A binder for this site on a bacterial BrnT family toxin had to solve a mixed chemical problem. Aromatic and aliphatic side chains, which tend to shed water, lay beside an acidic loop and exposed backbone groups, which need new partners when their water is displaced.

Target sequence: MVYTKNKSFSFEWDNLKSEKNLKKHGVSFELAMTVFDDPWAWITTDEKHSTVTEVREWIVGLSDNGVLVVVFTKRLHGKVYRIISARAASRRERRIYEDFKKLSF

Starting nanobody: EVKLVESGGGLVQPGGSLRLSCAASGFTYDFNLAGWYRQTPGKQRDLVADINILDGIRYGDSVKGRFTISRDNTKNTVYLQMNSLKPEDTAVYYCARLTVVDLEPYKYWGQGTQVTVSS

Structure prediction before any mutation:
């Protein structure tokens, strides 16, 4: 069984933040957006770093180069996803990703 | 506490249609994966359809082209439109959700709704 791809949103980011993220974490935002093609990715709210006007979310999923954690926020009623940061997933985060896949239907 | 309630099952003739609903009540969380399973006596639950948080959809082979899964986030509800029903579709239909809370995955099941396709 194969998931259909039905992506109805686009990405944006600050280019200076993307350059800083690449230097700090070794992850480009171009790589980070490939996580959103993983049908097994999971998303949760980042309550610590969310505000009333900006809800930040984590997506954890398989990119073109390993499992990443990508922090993003939704704009324009979910038509635009703004990437805020990205890094490689920790060992624990990769285990939770694999556990989520095992629980899938 | 999340509770999933299925509705829309019943008796229908072959070739007929039904629309199942799965509403979350109590607390509302976005699901990471939501879907429909069906079970006949003495068998394991089979995947009918699921939809992920990115709107990726998959169908079981026997229902592809006849069933459509969809969601309405404003009602926290997932639907299964069932067309061209066959006697082989007779089963108890369960909805399920998979979510991640505090970095822990959780799976929730509804109590099931009977679908019977018979002359």
């Amino acid at each position: 069984m194969v998931y259909t791809k039905n992506k109805s949103f686009s990405f944006e980011w600050d280019n200076l933040k993307s350059e800083k993220n690449l230097k700090k974490h070794g992850v480009s935002f171009e790589l980070a957006m490939t996580v959103f093609d993983d049908p097994w990715a999971w998303i949760t709210t980042d309550e610590k770093h969310s505000t009333v006007t900006e809800v930040r979310e984590w997506i954890v999923g398989l990119s073109d180069n390993g499992v990443l954690v990508v922090v993003f926020t939704k704009r324009l009623h979910g038509k635009v996803y703004r990437i805020i940061s990205a890094r490689a997933a920790s060992r624990r985060e990769r285990r939770i990703y694999e556990d989520f896949k095992k629980l899938s239907f | 506490e999340v509770k999933l309630v299925e509705s829309g099952g019943g008796l229908v003739q072959p070739g007929g249609s039904l629309r199942l609903s799965c509403a979350a009540s109590g607390f509302t969380y976005d699901f990471n994966l939501a879907g429909w399973y069906r079970q006949t006596p003495g068998k394991q639950r089979d995947l009918v359809a699921d939809i992920n948080i990115l709107d990726g959809i998959r169908y079981g082979d026997s229902v592809k082209g006849r069933f459509t899964i969809s969601r309405d986030n404003t009602k926290n509800t997932v639907y299964l439109q069932m067309n061209s029903l066959k006697p082989e579709d007779t089963a108890v239909y369960y909805c399920a959700r998979l979510t991640v809370v505090d970095l822990e995955p959780y799976k929730y099941w509804g109590q099931g709704t009977q679908v019977t396709v018979s002359s």

Residues are numbered sequentially along each chain, not by an antibody convention. All structures and changes in binding were computed, and none was measured in the laboratory. Each mutant was made from the current lead, initially the starting nanobody.

## Mutant 1: R97F and V100L

In the binder's CDR3, R97F replaced an arginine that grazed target Phe105, and V100L lengthened a valine resting on target Trp42 and Phe100. Predicted binding trailed far behind that of the current lead. No reliable pose emerged, so contacts could not explain the loss. Leucine may have crowded the aromatic pair, or removing the arginine may have disturbed the loop.

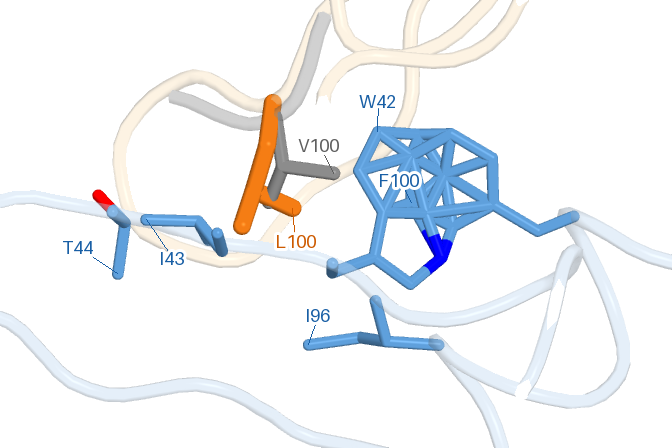
V100L is shown near target Trp42 and Phe100, with the old side chain gray, the new one orange and target residues blue. These views use one predicted model apiece and draw its polar contacts as dashes; the description keeps to bonds found in a majority of the models.

## Mutant 2: L33D and N52D

L33D changed a CDR1 leucine lying against target Ser104 and Phe105, and N52D changed a CDR2 asparagine hydrogen-bonded to the backbone of target Pro39. Modelled affinity was sharply lowered, and the binder could not be placed with confidence. Either carboxylate could have been responsible, since aspartate is costly to bury and lacks asparagine's side-chain hydrogen-bond donor.

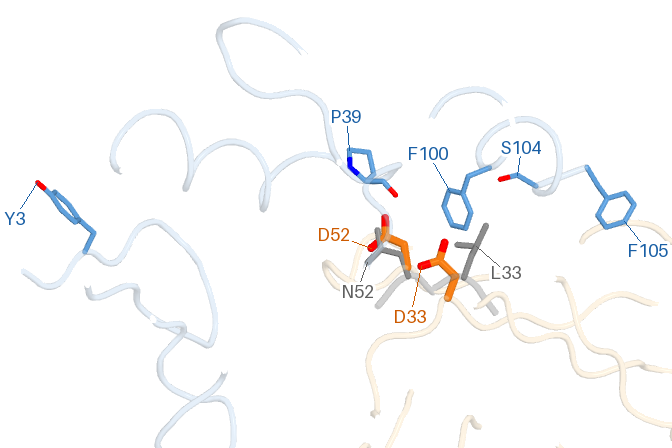
L33D and N52D are shown with target Pro39, Ser104 and Phe105.

## Mutant 3: K107A

K107A shortened a CDR3 lysine that hydrogen-bonded to the backbone of target Leu103 and leaned on target Phe105. The mutant was predicted to bind less strongly. Alanine held no lasting contact, and hydrogen bonds from binder Tyr37 to target Phe105 and from the binder's Ile57 backbone to the target's Thr4 side chain also vanished. The lysine probably helped secure the target's C-terminal end.

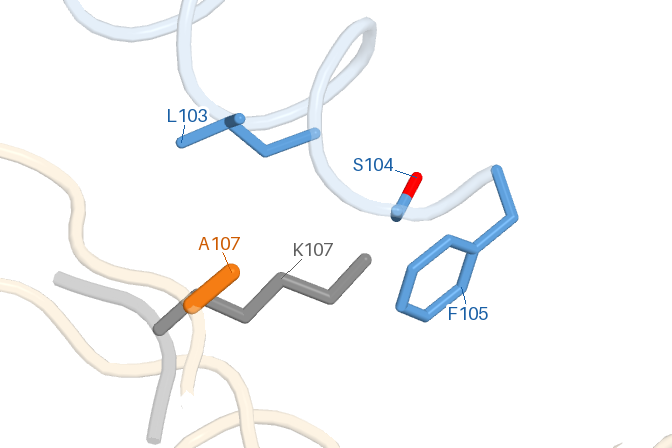
K107A is shown beside target Leu103, Ser104 and Phe105.

## Mutant 4: G35V and A96I

G35V added a side chain at a CDR1 position with no regular target contact, while A96I enlarged a CDR3 alanine touching target Phe105. On balance, computed binding was essentially unaffected. Neither new residue engaged the target steadily, and binder Tyr37 lost its hold on Phe105. New packing elsewhere, of binder Leu54 on target Tyr81 and binder Arg58 on target Val2, may have compensated. The lead was unchanged.

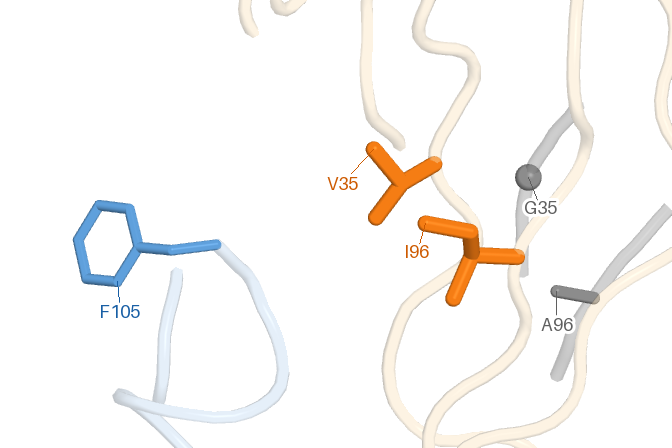
G35V and A96I are shown with target Phe105.

## Mutant 5: G35Q and V100T

G35Q altered the same glycine, and V100T put a hydroxyl on the side chain facing target Trp42 and Phe100. This binder was expected to bind about as avidly as the current lead, and was not adopted. Gln35 hydrogen-bonded to the backbone of target Ser104, while Thr100 kept only the Trp42 contact. Threonine's valine-like shape probably fitted, although the new bond could have masked a cost.

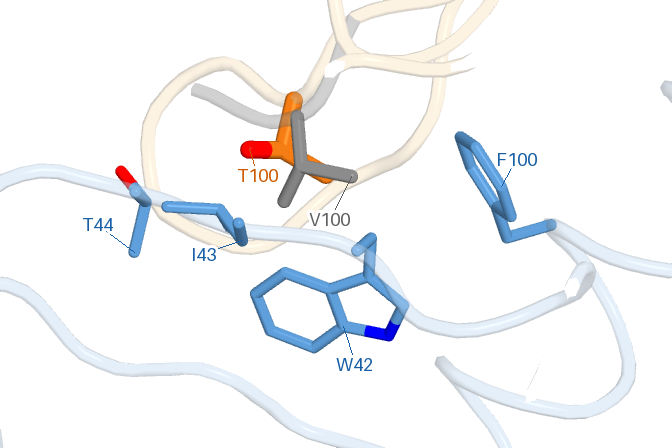
V100T is shown near target Trp42 and Phe100.

## Mutant 6: I57Q and L103G

I57Q changed a CDR2 residue whose backbone paired with target Thr4, and L103G removed a CDR3 side chain lying on target Trp42 and Ile96. So edited, the binder was predicted to bind more strongly, and it became the current lead.

Gln57 preserved the backbone pairing, and Gly103 only brushed target Arg92 and Ile96. Binder Asn52 gained contact with target Tyr3, while binder Tyr37 let go of target Phe105. These contacts did not readily explain the gain. Glutamine may have suited a solvent-facing position, or glycine may have relaxed the loop.

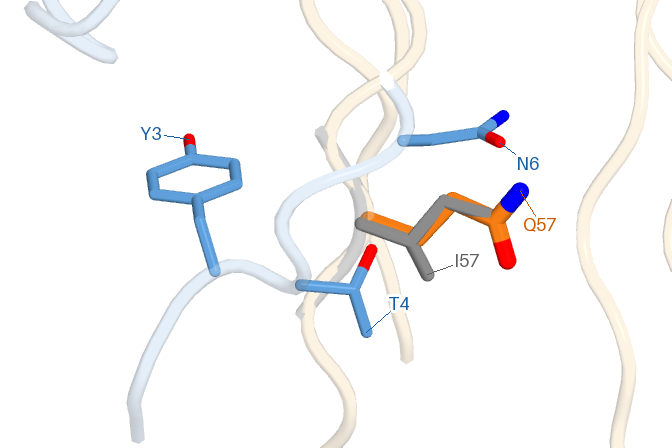
I57Q is shown alongside target Tyr3, Thr4 and Asn6.

## Mutant 7: N52K and I53Y

In CDR2, N52K replaced the asparagine that touched target Tyr3 and bonded to the Pro39 backbone, and I53Y replaced an isoleucine against target Ile43. Predicted binding fell short of the current lead's. Tyr53 kept the Ile43 contact and added hydrogen bonds to target Glu57 and Lys74, while Lys52 lay against Tyr3 and Pro39 without the backbone bond. The new polar contacts perhaps failed to repay that loss.

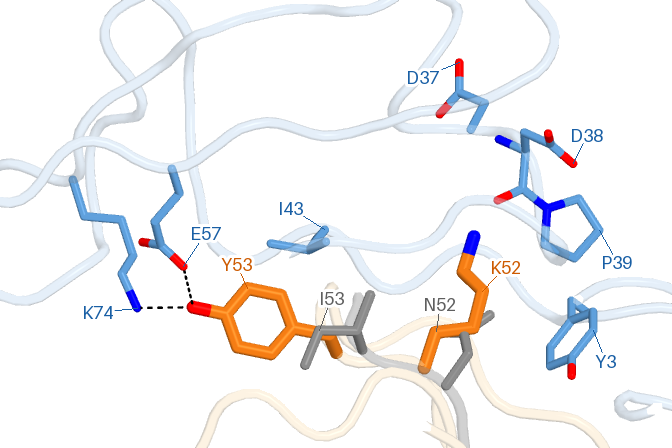
N52K and I53Y are shown with target Tyr3, Pro39, Ile43, Glu57 and Lys74.

## Mutant 8: N32M and G56S

N32M removed a CDR1 amide that nestled against target Trp42 and Phe100 and hydrogen-bonded to the Ile43 backbone. G56S changed a CDR2 glycine in faint contact with target Tyr3 and Thr4. Computed affinity was greatly lowered, with no dependable pose. Methionine's inability to replace the amide's bond was a plausible cause, but the serine could not be excluded.

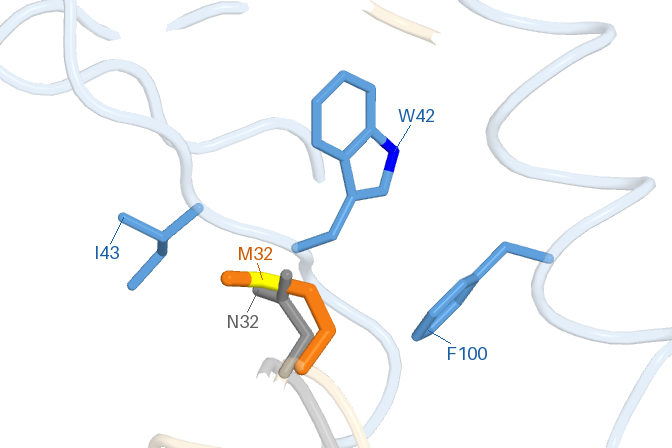
N32M is shown with target Trp42, Ile43 and Phe100.

## Mutant 9: V100M and K107A

V100M lengthened the valine on target Trp42 and Phe100, and K107A again removed the lysine bonded to target Leu103. The mutant was predicted to bind far less strongly. Met100 retained only Trp42, Ala107 scarcely reached target Phe105, and binder Leu98 and Pro105 parted from target Ser104 and Asp99, respectively. K107A alone had cost less, albeit in an earlier lead, suggesting that methionine added to the damage.

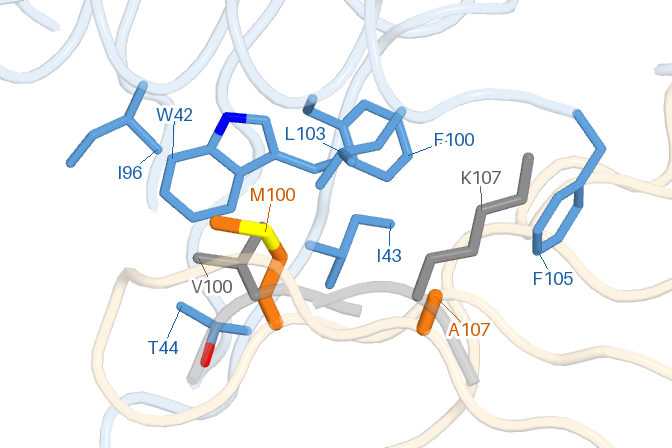
V100M and K107A are shown with target Trp42, Phe100, Leu103 and Phe105.

## Mutant 10: N32S and P105L

N32S shortened the asparagine bonded to target Ile43, and P105L replaced a CDR3 proline seated on the target's helical Asp99, Phe100 and Leu103. The net prediction was much poorer binding, and no trustworthy pose was found. Serine may have been too short to reach the backbone, and leucine may have loosened a loop that proline had stiffened.

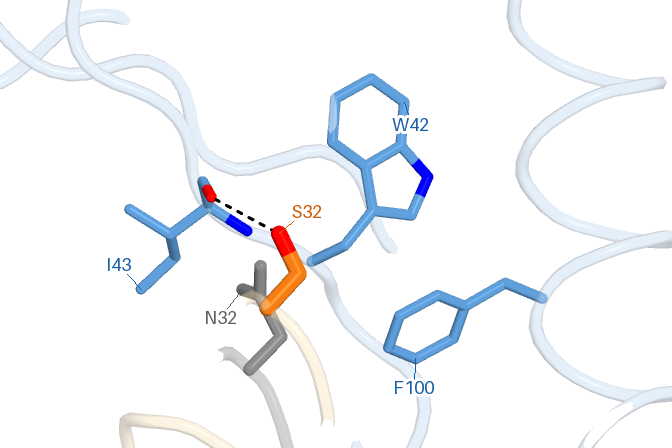
N32S is shown near target Trp42, Ile43 and Phe100.

## Mutant 11: D50G and G103E

D50G removed a CDR2 aspartate that touched and hydrogen-bonded to target Tyr3, while G103E replaced the glycine skirting target Arg92 and Ile96. The binder was expected to bind less avidly than the current lead. Glu103 formed a salt bridge with Arg92 and lay against Ile96, but Gly50 made no steady contact. The pose shifted, and binder Gln57 lost its backbone pairing with target Thr4. Loosening along this strand probably outweighed the new ion pair.

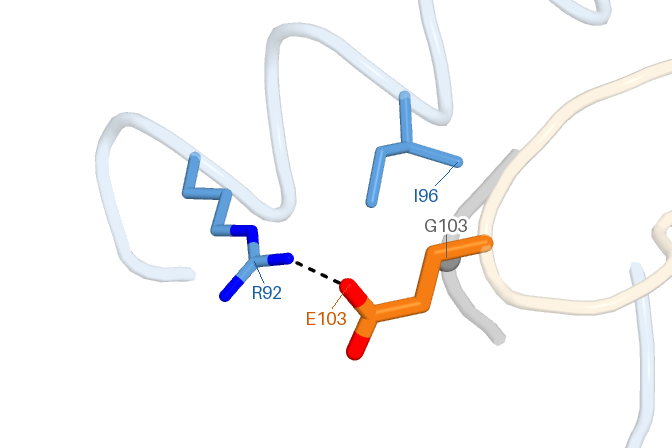
G103E is shown with target Arg92 and Ile96.

## Mutant 12: L33D and N52L

L33D put a charge in place of the leucine on target Ser104, and N52L removed the amide contacting target Tyr3 and Pro39. With these substitutions, the binder was predicted to bind much less strongly. Asp33 hardly met Ser104, and Leu52 touched Pro39 without a hydrogen bond. Every replacement of Asn52 had now accompanied a loss, consistent with a need for its amide, though none was tested alone.

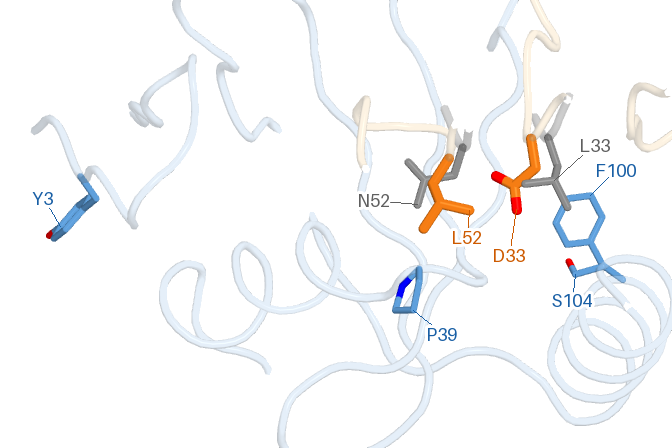
L33D and N52L are shown with target Tyr3, Pro39 and Ser104.

## Mutant 13: G103E and Y106M

G103E revisited the glycine near target Arg92 and Ile96, now alongside Y106M, at a CDR3 tyrosine that grazed target Leu103. Modelled binding resembled that of the current lead, which was retained. Glu103 again paired with Arg92, and Met106 remained marginal. The salt bridge apparently earned little, as is common in exposed sites, and the result pointed to D50G as the likelier liability in mutant 11.

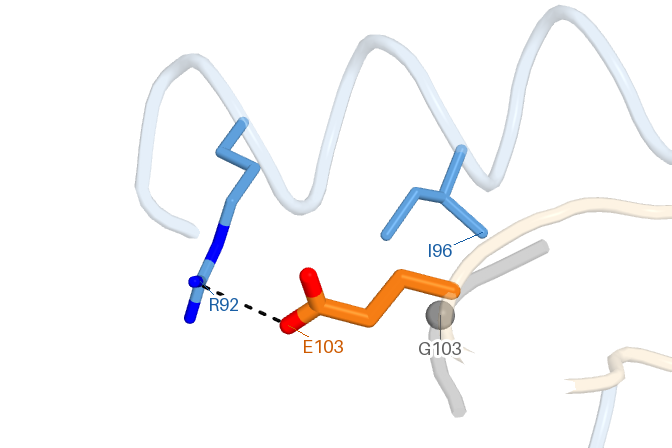
G103E is shown beside target Arg92 and Ile96.

## Mutant 14: V100F

V100F, alone, substituted an aromatic ring for the valine on target Trp42 and Phe100. Relative to the current lead, predicted affinity was steeply lowered. The ring touched both residues and target Ile96, but the pose moved, and binder Asn52, Leu98 and Pro105 each lost packing. The space apparently suited a small branched residue, in keeping with the earlier leucine, methionine and threonine mutants.

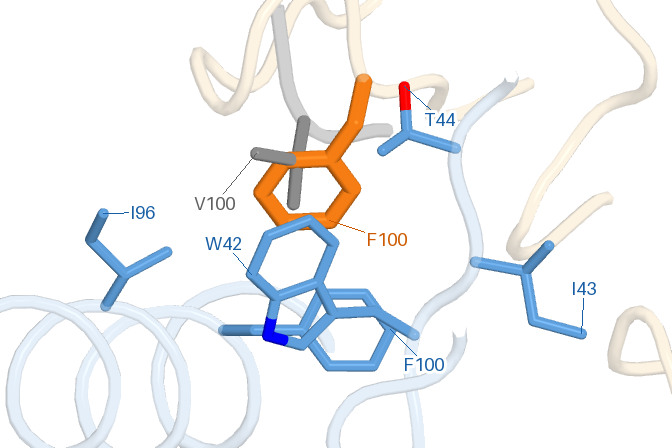
V100F is shown among target Trp42, Ile96 and Phe100.

## Mutant 15: G56I

G56I placed a branched hydrocarbon where the CDR2 glycine had only skimmed target Tyr3 and Thr4. The mutant was predicted to bind more strongly and became the current lead. Ile56 settled against the target loop at Asp37, Asp38 and Pro39, and binder Asn52 gained a hydrogen bond to the Asp38 backbone. Binder Asp50 and Asn52 gave up their contacts with target Tyr3, so a closer fit to the loop seemed to be worth more.

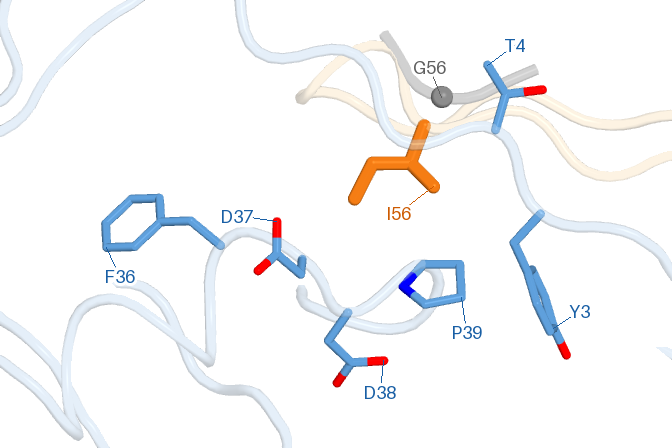
G56I is shown with target Tyr3, Thr4, Asp37, Asp38 and Pro39.

## Mutant 16: T99D and Y106L

T99D and Y106L changed CDR3 residues that lightly touched target Phe100 and Leu103, respectively. The computed result was improved binding, and this mutant became the current lead. Both new side chains stayed peripheral, while binder Pro105 traded contact with target Leu103 for Ile96. Direct contacts did not explain the gain, which may have reflected an adjustment of the loop by either substitution.

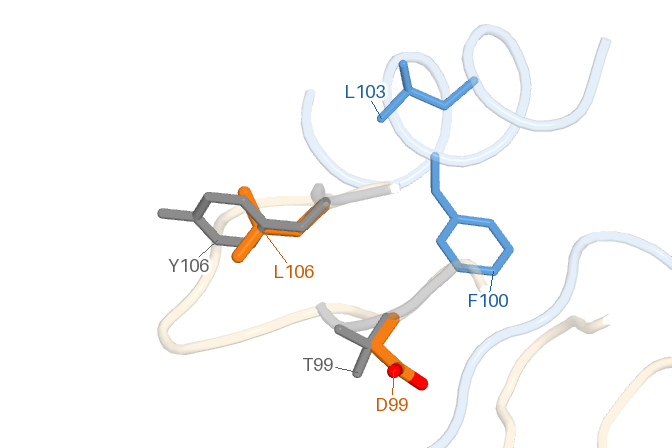
T99D and Y106L are shown near target Phe100 and Leu103.

## Mutant 17: E104T

E104T removed a charge from a CDR3 position with no persistent target contact. The binder was expected to bind about as avidly as the current lead, and the substitution was not kept. Threonine likewise stayed clear of the target, which probably explained the indifference.

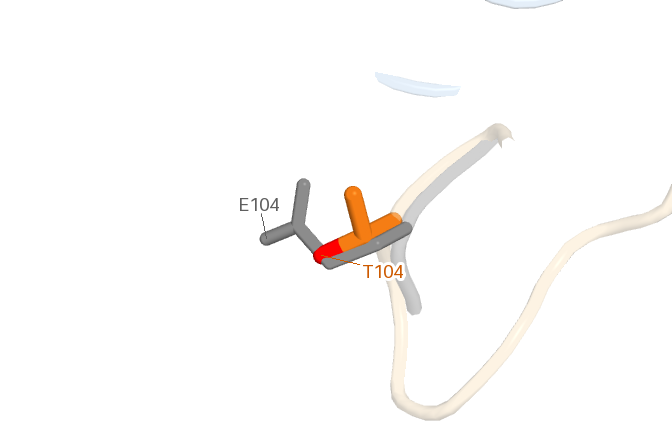
E104T is shown with no target residue close enough to draw.

## Mutant 18: P105K and K107Y

P105K replaced the proline on target Ile96, Asp99 and Phe100, and K107Y replaced the lysine that touched target Leu103 and bonded to its backbone. Edited this way, the binder was predicted to bind far less strongly. The pose was too uncertain to interpret, but losing the proline's rigidity, the lysine's bond or both would fit the earlier results at these positions.

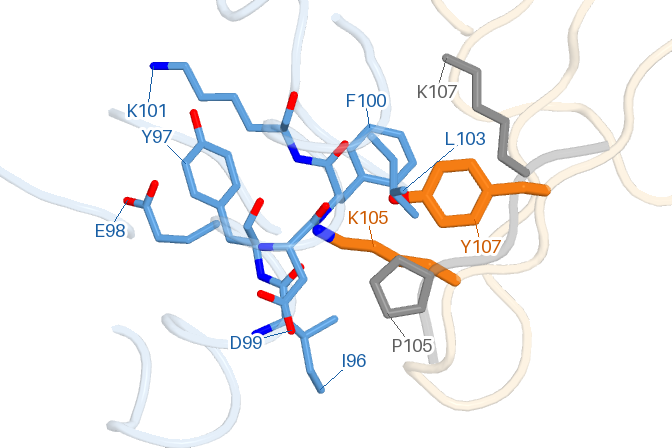
P105K and K107Y are laid onto the earlier design's pose, near target Ile96, Asp99, Phe100 and Leu103.

## The final design and the site's preferences

The best design was mutant 16, which carried G56I, I57Q, T99D, L103G and Y106L. It was predicted to bind far better than the starting nanobody, with a confidently modelled interface.

Final sequence: EVKLVESGGGLVQPGGSLRLSCAASGFTYDFNLAGWYRQTPGKQRDLVADINILDIQRYGDSVKGRFTISRDNTKNTVYLQMNSLKPEDTAVYYCARLDVVDGEPLKYWGQGTQVTVSS

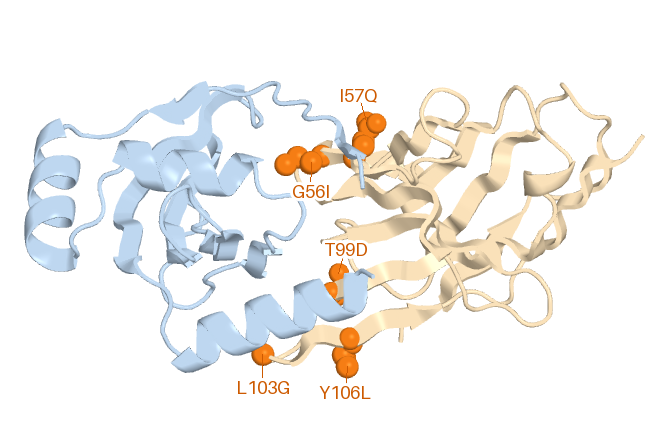
The final complex is shown with the target pale blue, the binder pale orange and side chains that differ from the start as orange spheres.

The predictions favored compact nonpolar packing around target Trp42 and the helix bearing Ile96, Phe100 and Leu103. Binder Leu98, Val100 and Pro105 supplied it, with position 100 best kept small and branched. Beside them, binder Asn32 and Lys107 hydrogen-bonded to the target backbone, though only the lysine's value was isolated.

In CDR2, the predictions favored isoleucine at 56 against the target's Asp37 to Pro39 loop, and probably an amide at 52 to bond with that loop's backbone. The binder's aliphatic Ile53 and Leu54 covered target Ile43, its Gln57 and Tyr59 backbones paired with target Thr4 and Val2, and its Arg58 lay against target Tyr3 and Trp40. Peripheral binder positions 99, 103, 104 and 106 tolerated change.

The predictions argued against bulk at binder position 100 and against shortening Lys107. Less certainly, because the substitutions came in pairs, they disfavored aspartate at 33 and the loss of Asn32, Asp50, Asn52 or Pro105. Added contacts, even a salt bridge, did not raise predicted binding when they came with a shifted pose.